# A nanobody at the surface of the kinase RsbW

## The starting interface

The target is the serine/threonine-protein kinase RsbW from the Terrabacteria group, possibly just one domain of it: MSGSAVSEHRLDFASPPDDVSAVHDFLAGVWGTEPTVGPEDRMAFELALIELASNVVEHAGGGARVACSLDLAVTGDGLEARLTDDGRPTSVDPSAAALPDASAESGRGLALVGMVVDELRYERDGDRNRWTVRRGRAADGAAH

The starting design is a nanobody (VHH): EVQLVESGGGLVQAGGSLRLSCVASGIEIQFTRMAWYRQPPGNERDWVATIGIIDTTYADSVKGRFTVSRDNAKNTLYLQMNSLEPEDTATYYCWDRFDKIWGQGTLVTVSS

The two are predicted to dock like this:
Amino acid sequence: MSGSAVSEHRLDFASPPDDVSAVHDFLAGVWGTEPTVGPEDRMAFELALIELASNVVEHAGGGARVACSLDLAVTGDGLEARLTDDGRPTSVDPSAAALPDASAESGRGLALVGMVVDELRYERDGDRNRWTVRRGRAADGAAH
Amino acid sequence: EVQLVESGGGLVQAGGSLRLSCVASGIEIQFTRMAWYRQPPGNERDWVATIGIIDTTYADSVKGRFTVSRDNAKNTLYLQMNSLEPEDTATYYCWDRFDKIWGQGTLVTVSS
Repeated sequence: MSGSAVSEHRLDFASPPDDVSAVHDFLAGVWGTEPTVGPEDRMAFELALIELASNVVEHAGGGARVACSLDLAVTGDGLEARLTDDGRPTSVDPSAAALPDASAESGRGLALVGMVVDELRYERDGDRNRWTVRRGRAADGAAH
Repeated sequence: EVQLVESGGGLVQAGGSLRLSCVASGIEIQFTRMAWYRQPPGNERDWVATIGIIDTTYADSVKGRFTVSRDNAKNTLYLQMNSLEPEDTATYYCWDRFDKIWGQGTLVTVSS
């Protein structure tokens, strides 16, 4: 955890049987306990996490179960999250998703995430995928 | 801790070019939204350009003349400034949006 944590939250889920509604419900709970997170930041971070979770669900691989954990921290600096799953490695590089390519469907979800967060990182750690996202609070500075 | 160090500023004639550098430590710039701002003498900081994770955007006043890039191996952000005008005179800063960290700035003076 970076900075002084205000709160830490964890969701464990698996596809099947879970889907991205588990993440949506989890975030609704987090926002209920964190009134200082403004609506712009809630919306941006929810978009990011739902899109990442959708990628995990879609890439679970032919009906095989994928176990996931989502760690979310609300800090003075903003929002930080890590999504870890035991699925197959992704071939999609977040930095490459910005390429002007006619095949926009394969990278369009990650492109949306990249537009609303300040950090987006993918790592393969042994047999696990790990996505890290961070977003600073909109009220704290310049919009750009 | 995050630190940003700008360099490459100096005195240049109108129409000339300079390349600014921002060396980062404590973050990996390839995964981080970074920006260039400038502060003209006696004025507030103005946004120049942002290099995001998937996109790069520019203020209208610098489009076509300035280019932002990264060298990930050196963890360094660049601002290539071409066709410089006296109005580009300012102290230039790089900025780490998430951590709210500014560099010390590097002065660019464009003479006519």

Residues are numbered sequentially along each chain, rather than by an antibody scheme. All structures and effects here come from comparing predictions, and none is measured.

In the binder's CDR1, E28 forms a salt bridge with target R121, while F31 and R33 pair their backbones with target strand residues L120 and D118. In CDR2, I53 and I54 lie against a patch around the target's helical G114. In CDR3, R97 and D99 form salt bridges with target D118 and R134, with F98 lying across both. Binder Y37, W47, T50 and K100 meet the target's C-terminal tail, D140 to H144.

Each variant is built on the baseline, the best design so far, and compared with it.

## CDR1 and CDR3

What happens with F31->Y in CDR1 and F98->A in CDR3?

Predicted affinity increases. Y31 keeps the backbone bond to target L120 and the contact with R121. A98 only grazes target D77, D118, R134 and G136, which the phenyl ring pressed against, while binder Y37, W95 and W102 gain tail contacts. Removing a large hydrophobic ring from charged surroundings may help, but neither substitution is isolated. Both enter the baseline.

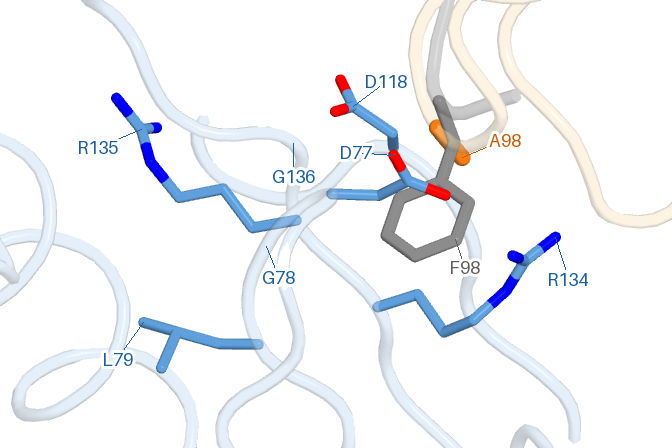
F98->A near target D77, D118 and R134, with the old side chain gray, the new one orange and target residues blue. Throughout, dashed lines are the polar contacts of just the one model drawn; the text counts only contacts that most of the models share.

How does R33->H in CDR1 fare?

Computed binding goes down sharply, and the model finds no reliable placement. R33 had formed a salt bridge with target D118 and a hydrogen bond to the V117 backbone. Histidine, shorter and mostly neutral, probably cannot replace these.

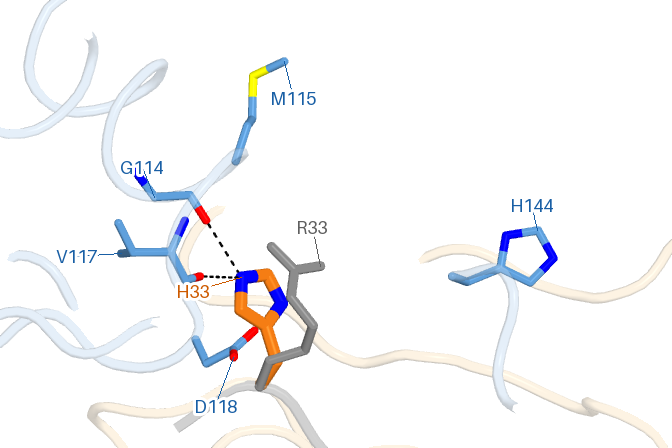
R33->H near target V117 and D118.

What follows from D99->P and K100->D in CDR3?

The pair is strongly disfavored by the calculation, and the pose becomes uncertain. D99 had paired with target R134, and K100 had bonded to the backbone of R137 and D140. Proline restricts the loop and aspartate puts negative charge near target D140, so either could be responsible.

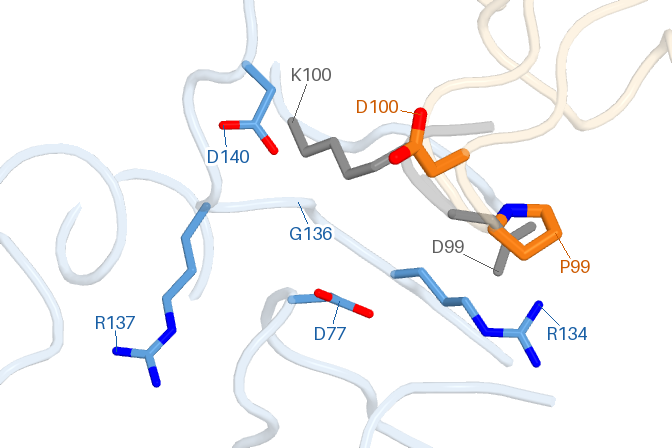
D99->P and K100->D near target R134, R137 and D140.

What is the effect of E28->D with A98->R?

Predicted affinity is much lower, with no dependable complex. Shortening binder E28 may pull its carboxylate away from target R121. Arginine at 98 may also add unwelcome bulk and positive charge beside target R134.

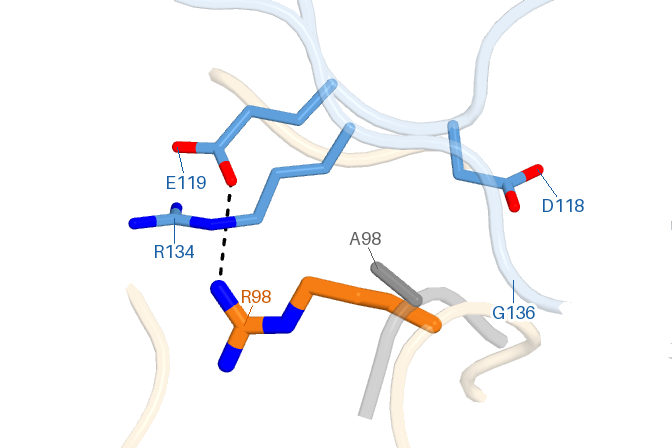
A98->R near target D118, E119 and R134.

## The helix, strands and tail

How does Y31->F combined with I54->G in CDR2 compare?

This variant is predicted to bind more weakly. F31 retains the contacts with target L120 and R121. Glycine, however, gives up isoleucine's hydrophobic contact with target A111 and M115 and merely brushes A96 and A97. That loss is a plausible cause, though it is not tested alone.

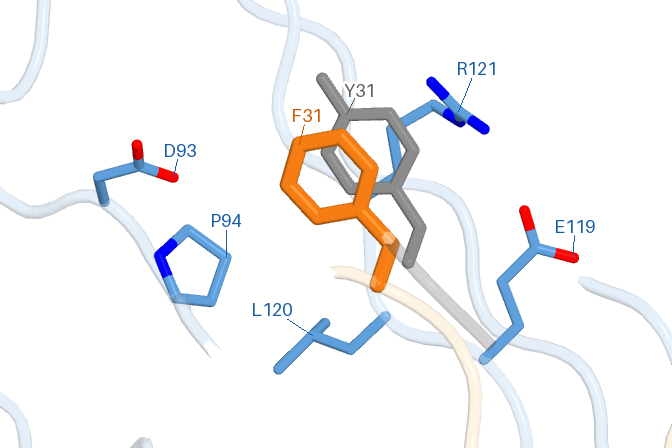
Y31->F near target L120 and R121.

What does W95->T do at the base of CDR3?

Predicted affinity decreases greatly, and the binder has no trustworthy position. The tryptophan had rested against target G141 and A142. Its broad ring probably offers these small tail residues a platform that threonine cannot, and it may also support the nanobody's own loop.

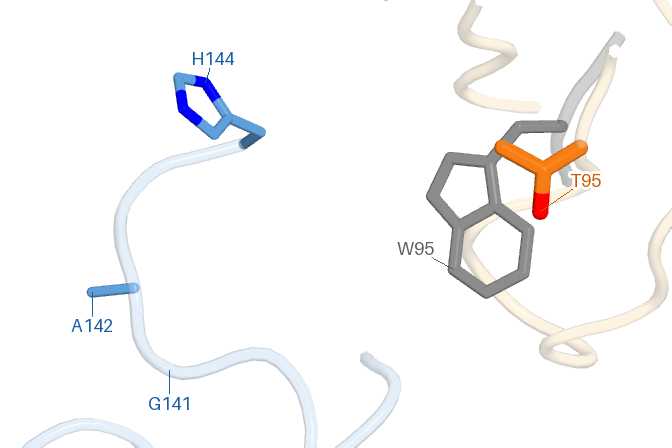
W95->T near target G141, A142 and H144.

What about A98->E?

Computed binding falls steeply, leaving the arrangement unresolved. Alanine had sat lightly among target D77, D118, R134 and G136. Glutamate could in principle pair with R134, but its added bulk and the nearby aspartates may outweigh that.

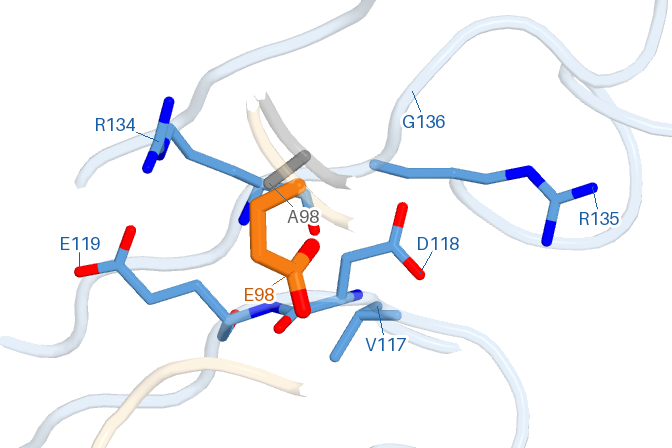
A98->E, laid onto the earlier design's pose, near target D118, E119 and R134.

How do Y31->R and T32->Y fare together in CDR1?

Predicted affinity is far lower, and no convincing pose emerges. Arginine replaces a ring that lay against target R121, inviting repulsion. Tyrosine may crowd the spot where threonine just reached target D118 and E119. The two effects cannot be separated.

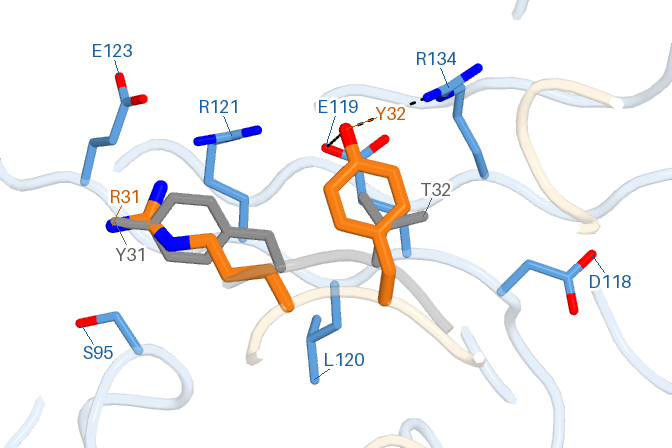
Y31->R and T32->Y near target D118, E119 and R121.

What happens with D99->A alone?

The variant is predicted to bind much more weakly, and its placement is unreliable. Alanine cannot form the salt bridge that D99 made with target R134. This suggests that position 99 needs a side chain able to engage a charged neighbor.

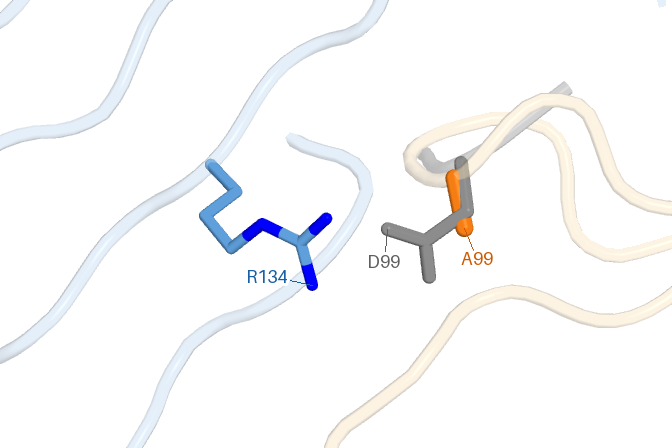
D99->A near target R134.

And Y31->L with D99->G?

The calculation heavily disfavors this pair and settles on no clear complex. Leucine removes the flat ring beside target R121, and glycine removes the charge that paired with R134. Given the D99->A result, position 99 could explain the drop, so leucine's own effect is unknown.

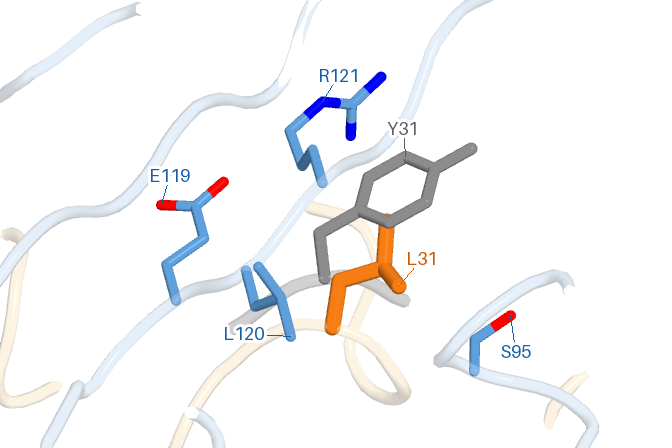
Y31->L near target L120 and R121.

What is the outcome of R97->S in CDR3?

Computed binding goes down by a large margin, with the pose left in doubt. R97 had linked two parts of the target, forming a salt bridge with strand residue D118 and a hydrogen bond to the tail backbone at A143. Serine probably lacks the charge and reach to do this.

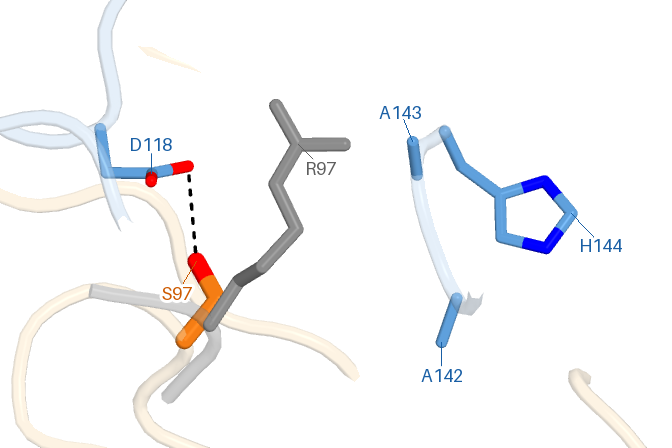
R97->S near target D118 and A143.

## The loops around target E119 and R134

What do Q30->R in CDR1 and D99->R in CDR3 produce?

Predicted affinity is much higher. R30 only skims target S95, where glutamine had no steady contact. R99 trades the salt bridge with target R134 for one with E119, and still lies against R134 despite their like charges. Binder T32 gains a hydrogen bond to E119, and R33 gains one to the H144 backbone.

Position 99 therefore need not be acidic, since this surface offers partners of either sign. The contacts point to R99 as the likelier contributor, but it is not isolated. Both substitutions join the baseline.

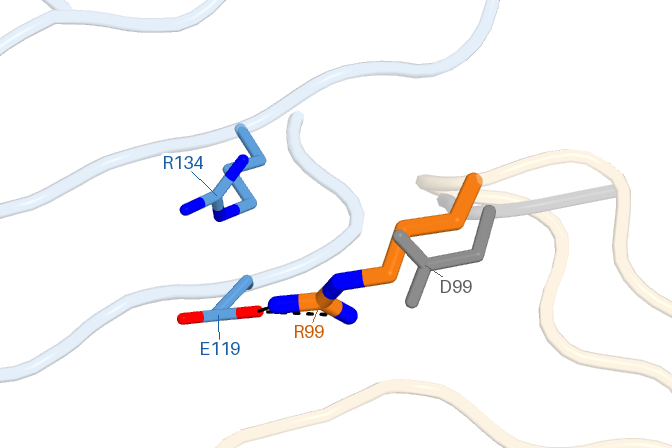
D99->R near target E119 and R134.

How does Y31->F with I54->L compare?

Predicted affinity decreases markedly. F31 keeps its contacts with target L120 and R121 and adds S95. Leucine still meets target L99 and A111 but loses G114 and M115, suggesting that isoleucine's branching fits the helix better. Hydrogen bonds from binder T32 to E119, and from R33 and T50 to H144, also disappear. The missing tyrosine hydroxyl may share the blame.

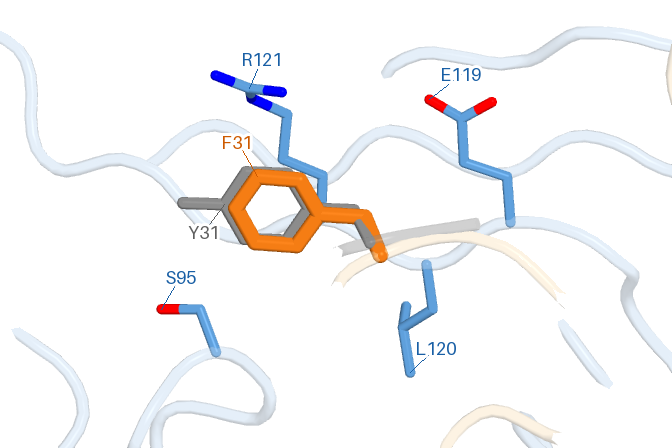
Y31->F near target S95, L120 and R121.

What results from Y31->D and K100->R?

This variant is predicted to bind far more weakly, and the pose shifts. Neither new residue keeps a steady contact. Position 31 lets go of target L120 and R121, and position 100 leaves D77, G136 and R137. Aspartate thus does not pair with R121, but which substitution moves the binder is unclear.

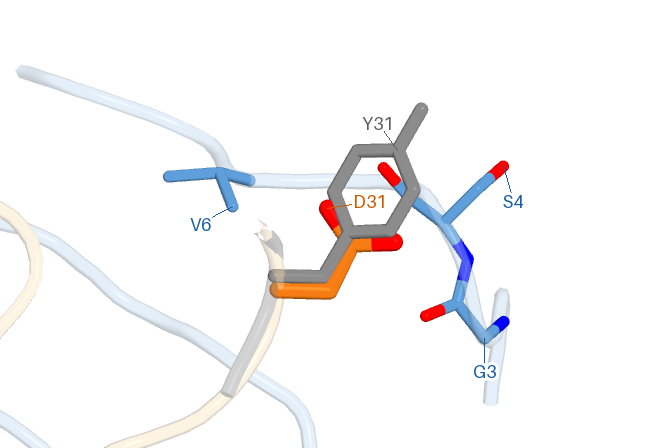
Y31->D, with the old binder laid onto the new pose, near target G3, S4 and V6.

## CDR3, CDR2 and target H144

What does A98->L do?

Computed binding goes down. Leucine makes fuller contact than alanine with target D118, E119, R134 and R135, yet binder R33, Y37 and T50 lose their hydrogen bonds to the H144 backbone. Extra bulk here may unseat the tail, which fits the poorer showing of the other large side chains at 98.

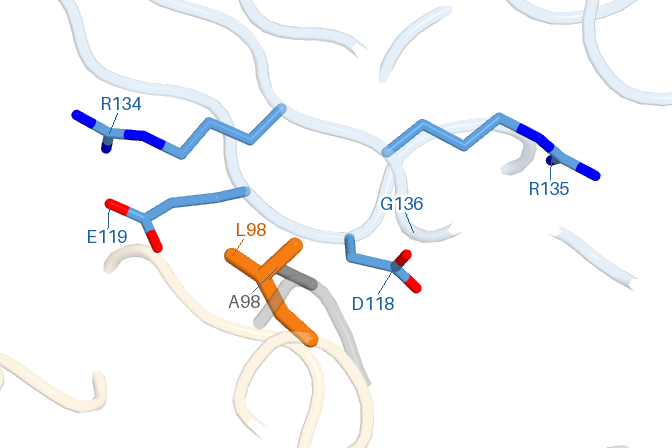
A98->L near target D118, E119 and R134.

What is the effect of T50->A in CDR2?

The calculation favors it. Threonine's hydrogen bond to the target H144 backbone is lost, and alanine makes only faint contact. However, binder R97 now lies against H144, W95 against G141 and A98 against D118, and R97 is no longer close to the like-charged target R135. The smaller side chain may let the tail settle better. It is carried into the baseline.

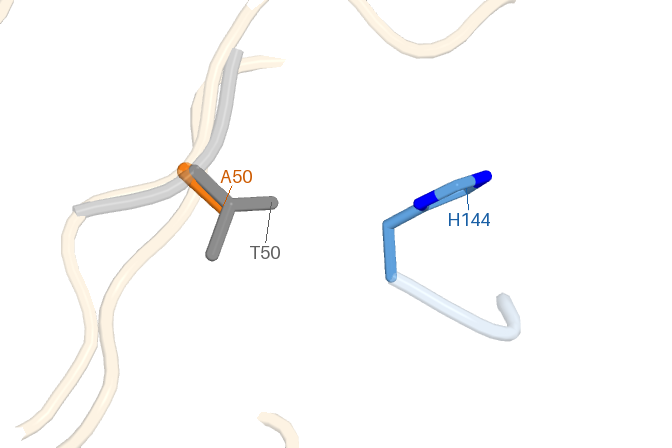
T50->A near target H144.

## What the target wants

The best design combines Q30->R, F31->Y, T50->A, F98->A and D99->R, and has a confidently modelled interface with far higher predicted affinity than the start: EVQLVESGGGLVQAGGSLRLSCVASGIEIRYTRMAWYRQPPGNERDWVAAIGIIDTTYADSVKGRFTVSRDNAKNTLYLQMNSLEPEDTATYYCWDRARKIWGQGTLVTVSS

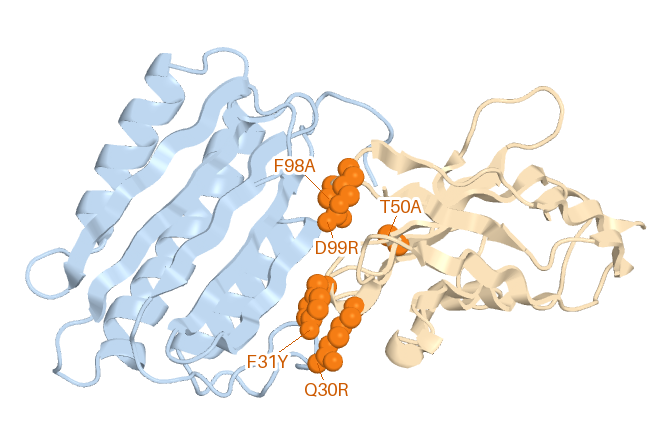
The final complex, with the target pale blue, the binder pale orange and side chains that differ from the start as orange spheres.

The predictions favor a binder that pairs its backbone with the target's strand at D118 and L120 and complements the charges nearby. That means arginine at binder 33 and 97 beside target D118, and a charged residue at 99, with arginine reaching E119 in the best design. Tyrosine at 31 and glutamate at 28 face target R121, while isoleucines at 53 and 54 cover the patch by the helix, although these preferences are not tested singly.

For the tail, the predictions favor tryptophan at binder 95, with Y37, W47 and W102 as further aromatic surfaces and K100 bonding to the target backbone. Alanine is preferred at 50 and 98.

The changes to avoid are bulk at 98, a small neutral residue at 99, and shorter replacements at 33, 95 or 97. Extra contact at one position can cost more elsewhere, so each substitution is best judged across the whole modelled interface.